Editing a nanobody against a KTSC domain-containing protein

This site on a KTSC domain-containing protein poses a mixed chemical problem. Small alanine and valine side chains offer modest nonpolar surfaces, while glutamate, aspartate and arginine side chains nearby carry charges that are costly to take out of water. A binder has to accommodate both kinds of surface.

Target sequence, possibly one domain of the protein: MPSTVIRAIAYREAAAELEVLFTTGRRYIYHDVPPAVADAFRAARIKGPHFNRHIRGRYRYVECVQD

Starting nanobody (VHH, 126 residues): DVQLVESGGGLVQAGGSLRLSCAASGFTVIENRMYWGRQAPGKGREWVSGISDYVGNTAYASSVKGRFTISRDNAKNTLYLQMNNLKPEDTALYYCVKRIYERVPGTPRYIVYDYWGQGTQVTVSS

All structures here, and all judgments of whether binding rises, falls or holds, are computed rather than measured. Numbering is sequential along each chain and follows no antibody scheme. Each round edits the current lead, which at first is the starting design.

Round 1 scores S52H, in CDR2. The predicted verdict is a large loss. The binder's Ser52 only grazes target Asp32, and with histidine there is no reliable model of the complex. The ring may need more room than this position offers, though the contacts do not establish that. The starting design stays.

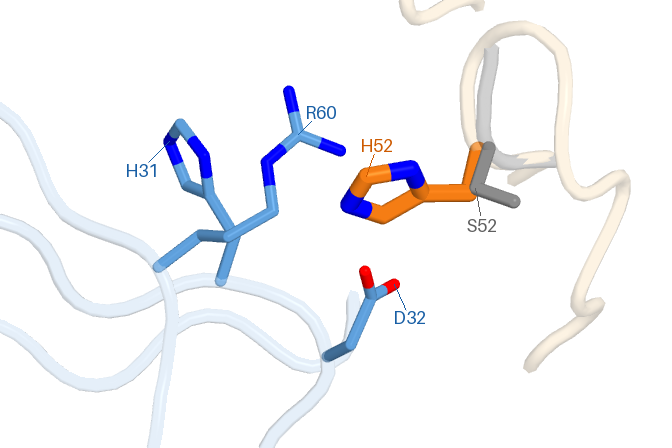
S52H near target His31, Asp32 and Arg60, with the old side chain gray, the new one orange and target residues blue. Throughout, dashed lines are the polar contacts of just the one model drawn; some don't hold up in repeat predictions, and the text doesn't count them.

Round 2 pairs R99K with I111A, both in CDR3. The computed change in binding is a large decrease. In the current lead, Arg99 forms a salt bridge with target Glu17 despite the like charge of target Arg12 nearby, and Ile111 rests against target Val65. The variant cannot be placed with confidence. Either edit could be responsible, and both are dropped.

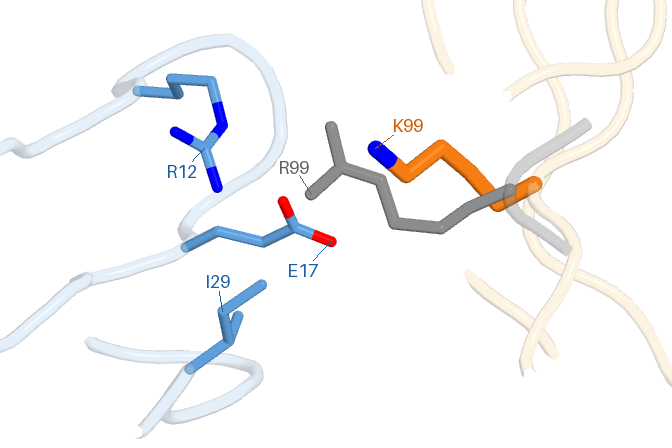
R99K with target Arg12, Glu17 and Ile29.

Round 3 combines D53L in CDR2 with Y110V in CDR3. The variant's modelled grip loosens. Binder Asp53 pairs with target Arg60, while binder Tyr110 lies against target Val62 and hydrogen-bonds, backbone to backbone, with target Glu63 and Val65. Losing either the charge or the ring could explain the result, but no dependable pose emerges. Neither edit is kept.

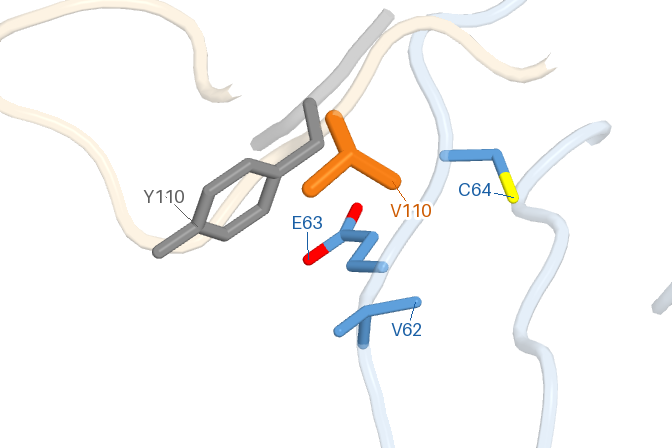
Y110V with target Val62, Glu63 and Cys64.

Round 4 makes R33Y in CDR1 and G50S in CDR2. Once these are in place, the nanobody is predicted to bind far more loosely. Its Arg33 touches and hydrogen-bonds to target His31 and forms a salt bridge with target Asp32, while its Gly50 shares a backbone hydrogen bond with target Ala14. Tyrosine cannot supply that salt bridge, though serine may also contribute to the loss. The pose is uncertain, and both edits are discarded.

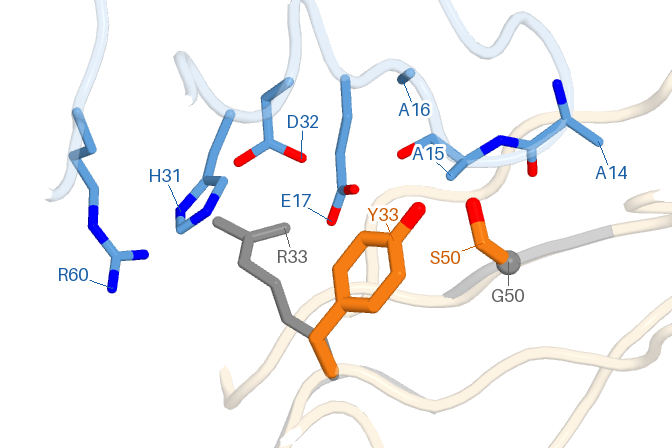
R33Y and G50S with target Ala14, His31, Asp32 and their neighbours.

Round 5 assesses Y110F, and the variant is predicted to outperform the current lead. Binder Phe110 keeps the contact with target Val62 and the backbone bonds to target Glu63 and Val65. Elsewhere, the binder's framework Trp47 loses contact with target Arg12. The hydroxyl appears unnecessary, and a less polar ring may suit the valine better, although no new contact accounts for the gain. Y110F is carried forward.

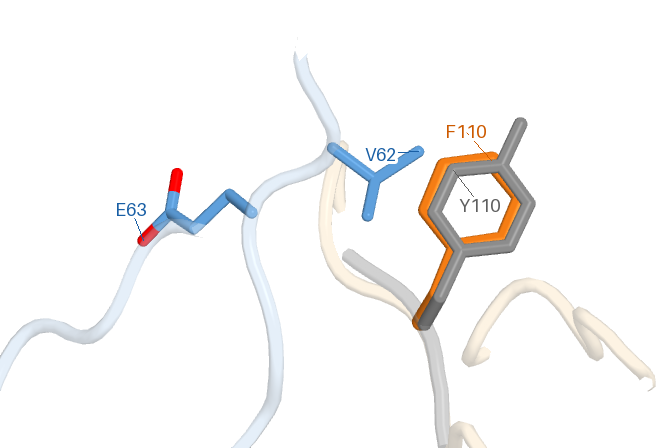
Y110F with target Val62 and Glu63.

Round 6 scores R99K alone. The computed verdict is a large loss. Lysine keeps the positive charge, yet no trustworthy complex results. This suggests that pairing with target Glu17 depends on arginine's reach or its broad, flat guanidinium group. The edit could account for round 2 by itself, and the binder keeps Arg99.

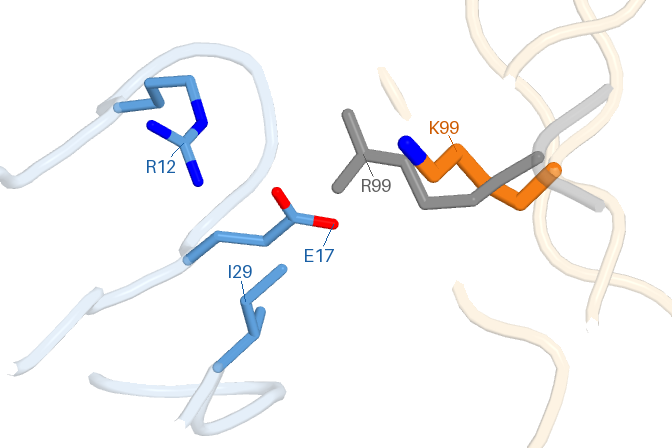
R99K beside target Arg12, Glu17 and Ile29.

Round 7 joins Y101M and R109N in CDR3. The predicted change in binding is a steep decrease. Binder Tyr101 lies across target His31 and Val62, and binder Arg109 forms a salt bridge with target Glu63. The edits remove a ring and a charge together, and without a reliable pose their effects cannot be separated. The current lead stands.

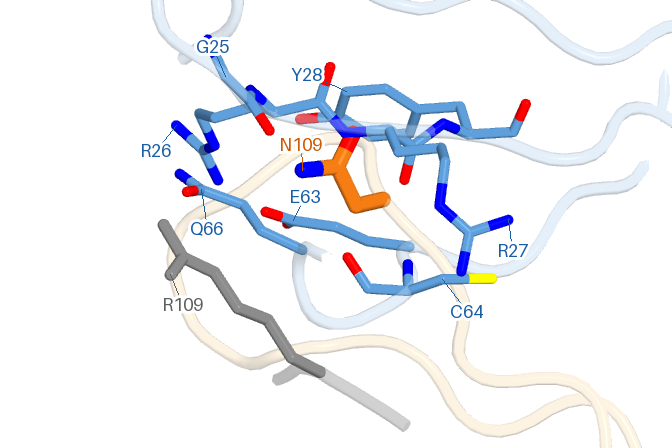
R109N with target Arg26, Glu63, Cys64 and surrounding residues.

Round 8 tries F110M, and the modelled grip loosens greatly. Methionine is nonpolar and could in principle make the same backbone bonds, but the variant finds no convincing placement. A flat, rigid ring against target Val62 may steady this stretch of CDR3 in a way that a flexible chain cannot. Phe110 stays in the binder.

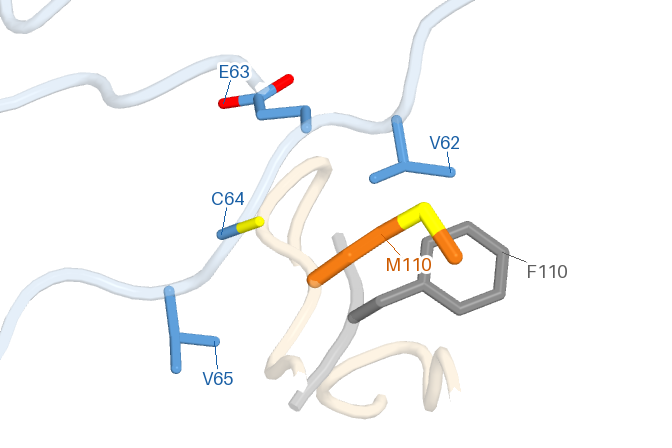
F110M with target Val62, Glu63, Cys64 and Val65.

Round 9 makes R33E. With this edit, the nanobody is expected to bind much more loosely. Reversing the charge could relieve repulsion from target Arg60, but it also puts an acid where arginine paired with target Asp32. That penalty probably dominates, though the variant's pose is too uncertain to confirm it. The edit is dropped.

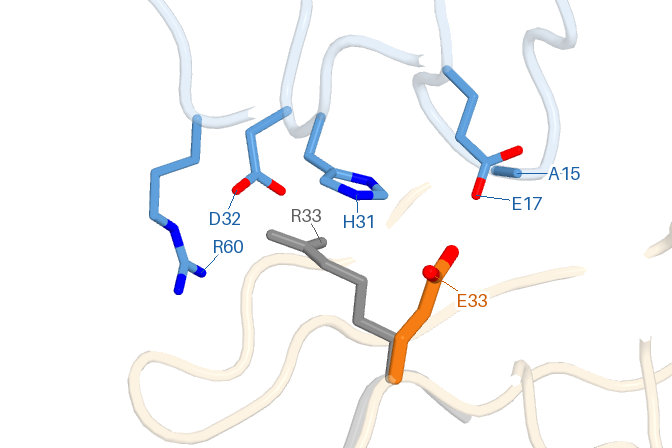
R33E with target Ala15, Glu17, His31, Asp32 and Arg60.

Round 10 assesses N57I, in CDR2, and the variant surpasses the current lead in predicted binding. Binder Asn57 hardly reaches target Asp32, whereas isoleucine settles against it. Binder Arg109 also gains contact with target Val65. Even a charged residue has carbon surface to pack against, so a closer fit is a plausible explanation. N57I joins Y110F in the current lead.

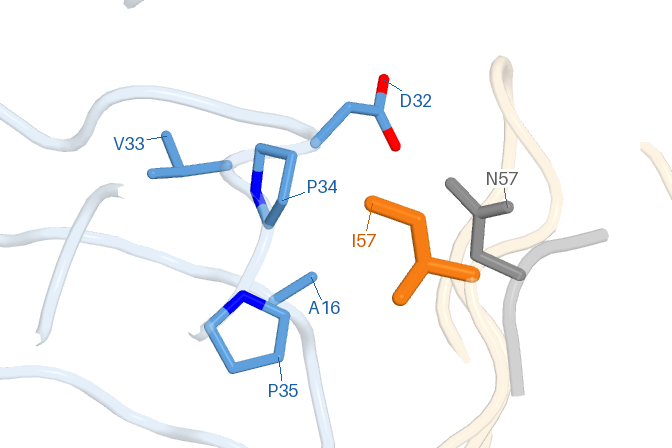
N57I with target Ala16, Asp32, Val33, Pro34 and Pro35.

Round 11 scores V55S, also in CDR2. The predicted verdict is neutral. Neither valine nor serine makes lasting contact with the target, which probably explains why the change in polarity matters so little. The binder retains Val55.

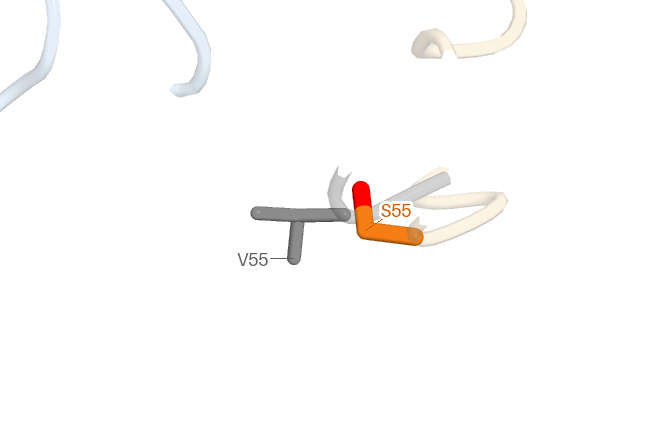
V55S, with no target residue close enough to be drawn.

Round 12 tests the neighbouring Y54S. Computed binding shows essentially no change. Binder position 54 has no persistent partner on the target before or after the edit, so even the removal of a whole ring seems to leave the interface undisturbed. The current lead is unchanged.

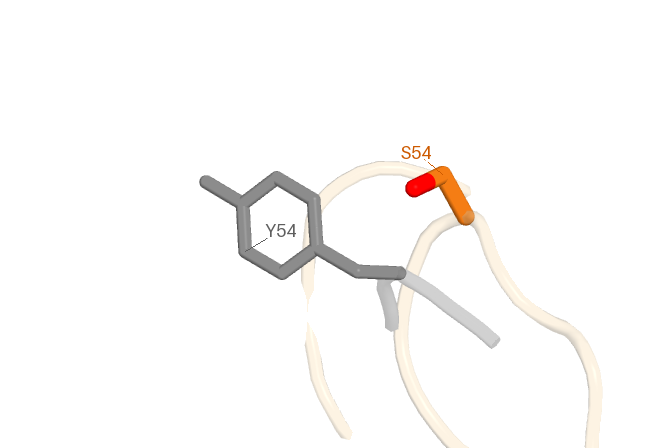
Y54S, with no target residue near enough to show.

Round 13 combines G50V in CDR2 with I100V in CDR3. The predicted grip tightens. In the current lead, Gly50 now only brushes target Ala14, whereas valine fits against target Ala15 and Ala16. Binder Arg33 gains hydrogen bonds to the backbone of those alanines, and binder Trp47 meets target Ala15. Like charges also separate: binder Arg33 from target Arg60, and binder Arg99 from target Arg12. Binder position 100 makes no steady contact in either form. The contacts point toward G50V, but an indirect effect of I100V cannot be excluded. Both are carried forward.

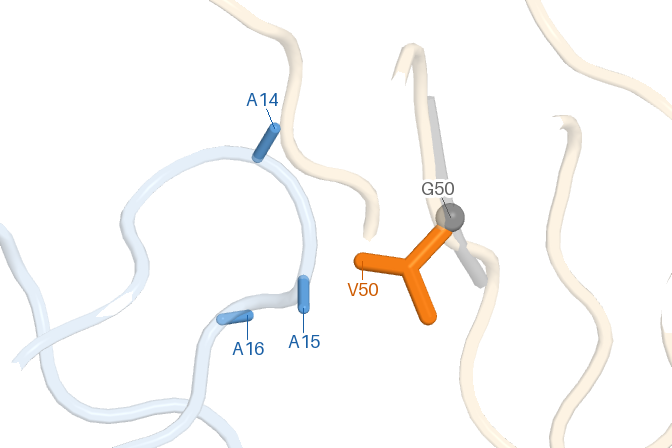
G50V with target Ala14, Ala15 and Ala16.

Round 14 makes I111R. Once it is introduced, the nanobody is predicted to bind more loosely. Its Ile111 sits against target Val65, which arginine only skims, so a charged chain seems a poor match for that nonpolar surface. Binder Tyr35 gains a hydrogen bond to target Glu17, but binder Val50 and Arg109 lose touch with target Ala16 and Cys64, respectively. The edit is set aside.

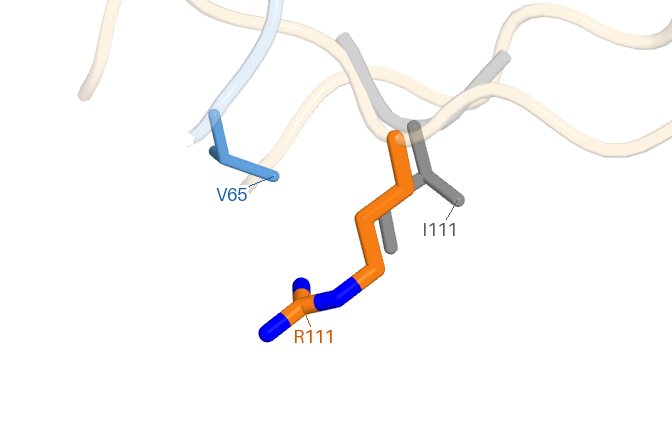
I111R with target Val65.

Round 15 assesses F110K, and the variant falls far below the current lead in predicted binding. Lysine still touches target Val62, but the backbone bonds to target Glu63 and Val65 disappear. The binder also loses packing on target Ala16 and Cys64, and its Arg99 again nears target Arg12. A hydrogen bond from binder Tyr35 to target Glu17 does not compensate. The result supports the idea that the ring holds the backbone in position, and phenylalanine stays.

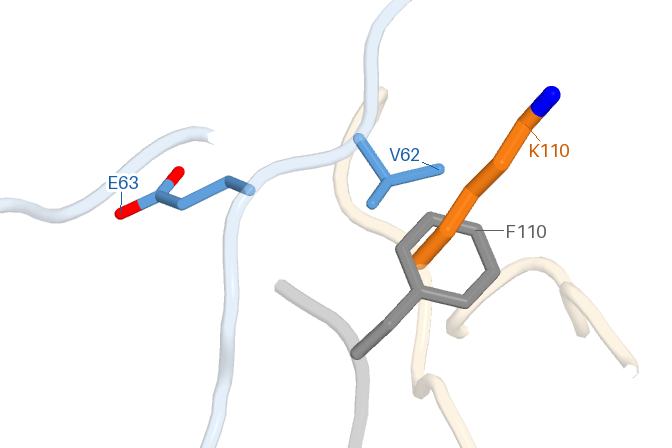
F110K with target Val62 and Glu63.

Round 16 scores Y101T with I111L. The computed verdict is a loss. Binder Tyr101 hydrogen-bonds to target His31 and covers both it and target Val62, while threonine scarcely reaches the valine. Binder Leu111 preserves contact with target Val65, and binder Val112 gains contact with target Cys64. The shorter side chain at 101 is the likelier cause, though the pair does not isolate it. Neither edit is kept.

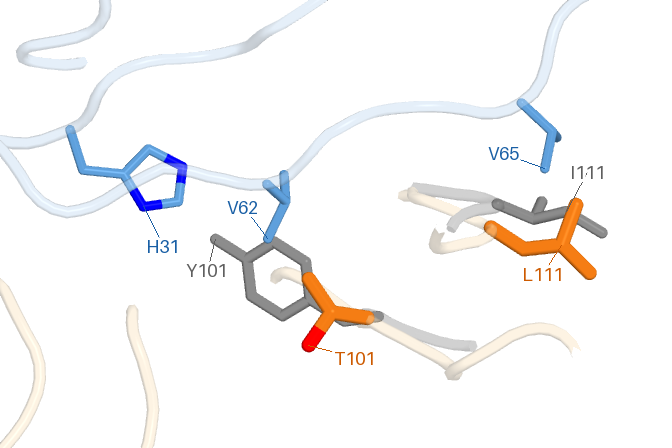
Y101T and I111L with target His31, Val62 and Val65.

Round 17 pairs R33N with R109K. The predicted change in binding is a large decrease. Asparagine lacks the charge that binder Arg33 offers target Asp32. Lysine stays positive but may not reproduce the way binder Arg109 lies along target Glu63, Cys64 and Val65. No reliable complex is available to apportion the loss, and both arginines remain.

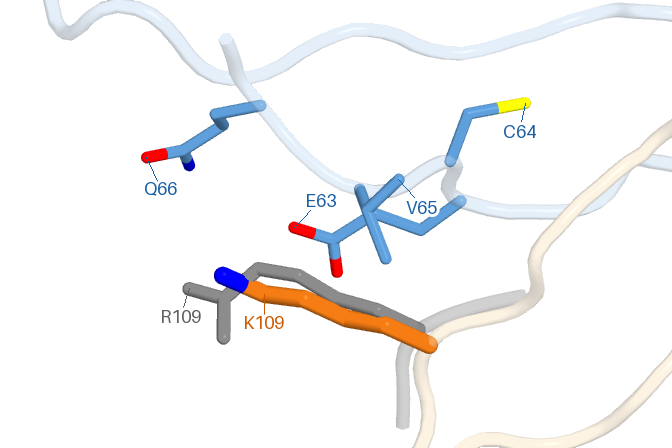
R109K with target Glu63, Cys64, Val65 and Gln66.

Round 18 combines Y35H in CDR1 with Y101R in CDR3. The modelled grip loosens sharply. One edit shrinks the ring resting on target Ala15, and the other puts a charge where a ring covers target His31 and Val62. Either could spoil the fit, and the variant's placement is unresolved. Both are dropped.

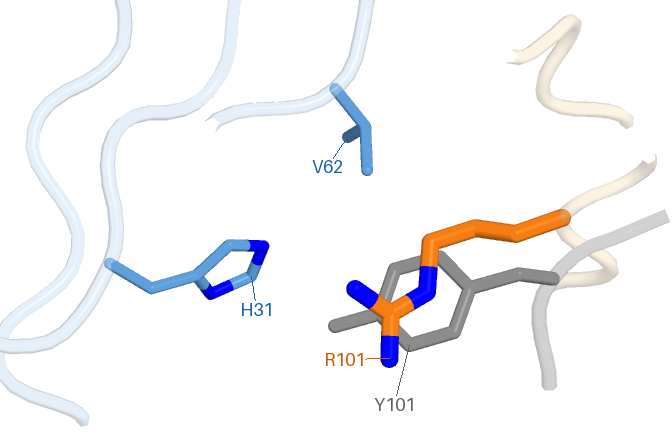
Y101R with target His31 and Val62.

Round 19 makes Y101I. With it in place, the nanobody is expected to bind about as before. Isoleucine gives up the contact and hydrogen bond with target His31 but stays against target Val62. Binder Val112 gains contact with target Cys64, while binder Val50 loses target Ala16. Covering the valine may therefore matter more at this position than bonding to the histidine. The current lead keeps Tyr101.

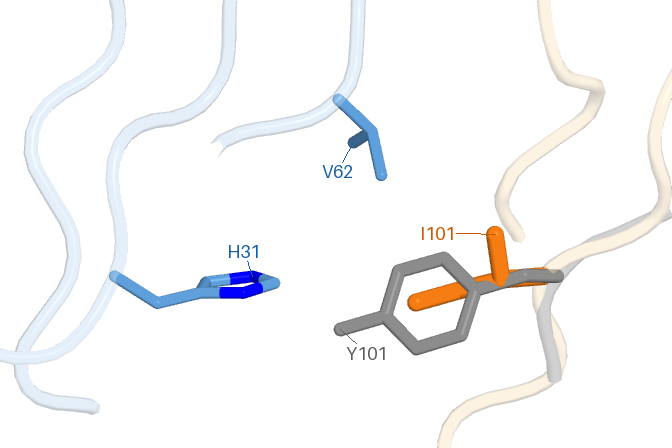
Y101I with target His31 and Val62.

The best design overall is the one from round 13, carrying G50V, N57I, I100V and Y110F. It is predicted to bind far better than the starting design, with moderate confidence in the modelled interface.

Final sequence: DVQLVESGGGLVQAGGSLRLSCAASGFTVIENRMYWGRQAPGKGREWVSVISDYVGITAYASSVKGRFTISRDNAKNTLYLQMNNLKPEDTALYYCVKRVYERVPGTPRFIVYDYWGQGTQVTVSS

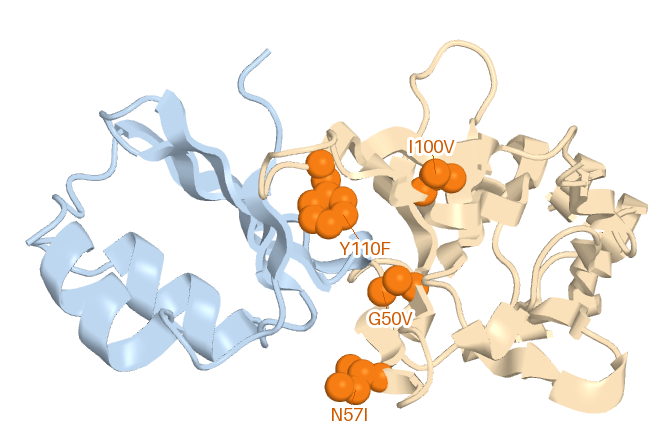
The whole final complex, with the target pale blue, the binder pale orange and the side chains that differ from the start as orange spheres.

For this target, the predictions favor well-placed salt bridges surrounded by close nonpolar packing. Single edits support arginine at binder position 33, facing target Asp32, and at 99, facing target Glu17. Binder Asp53 and Arg109 pair with target Arg60 and Glu63, respectively, but are only changed alongside other residues. The salt bridge from binder Lys65 to target Glu13 is untested.

Along the target's Val62 to Val65 stretch, the predictions favor an aromatic ring at binder position 110, preferably phenylalanine, with its backbone hydrogen bonds intact. They also favor a nonpolar side chain such as isoleucine at binder position 111, and tyrosine or isoleucine at 101. Elsewhere on the binder, they favor Ile57 against target Asp32, and Val50, tested only with Val100, joining Tyr35 and Trp47 over the target's alanines.

The binder changes to avoid, by these predictions, are an acid at 33, histidine at 52, lysine at 99, methionine or lysine at 110, and arginine at 111. Serine at 54 or 55, where the binder makes no steady contact, is expected to make little difference.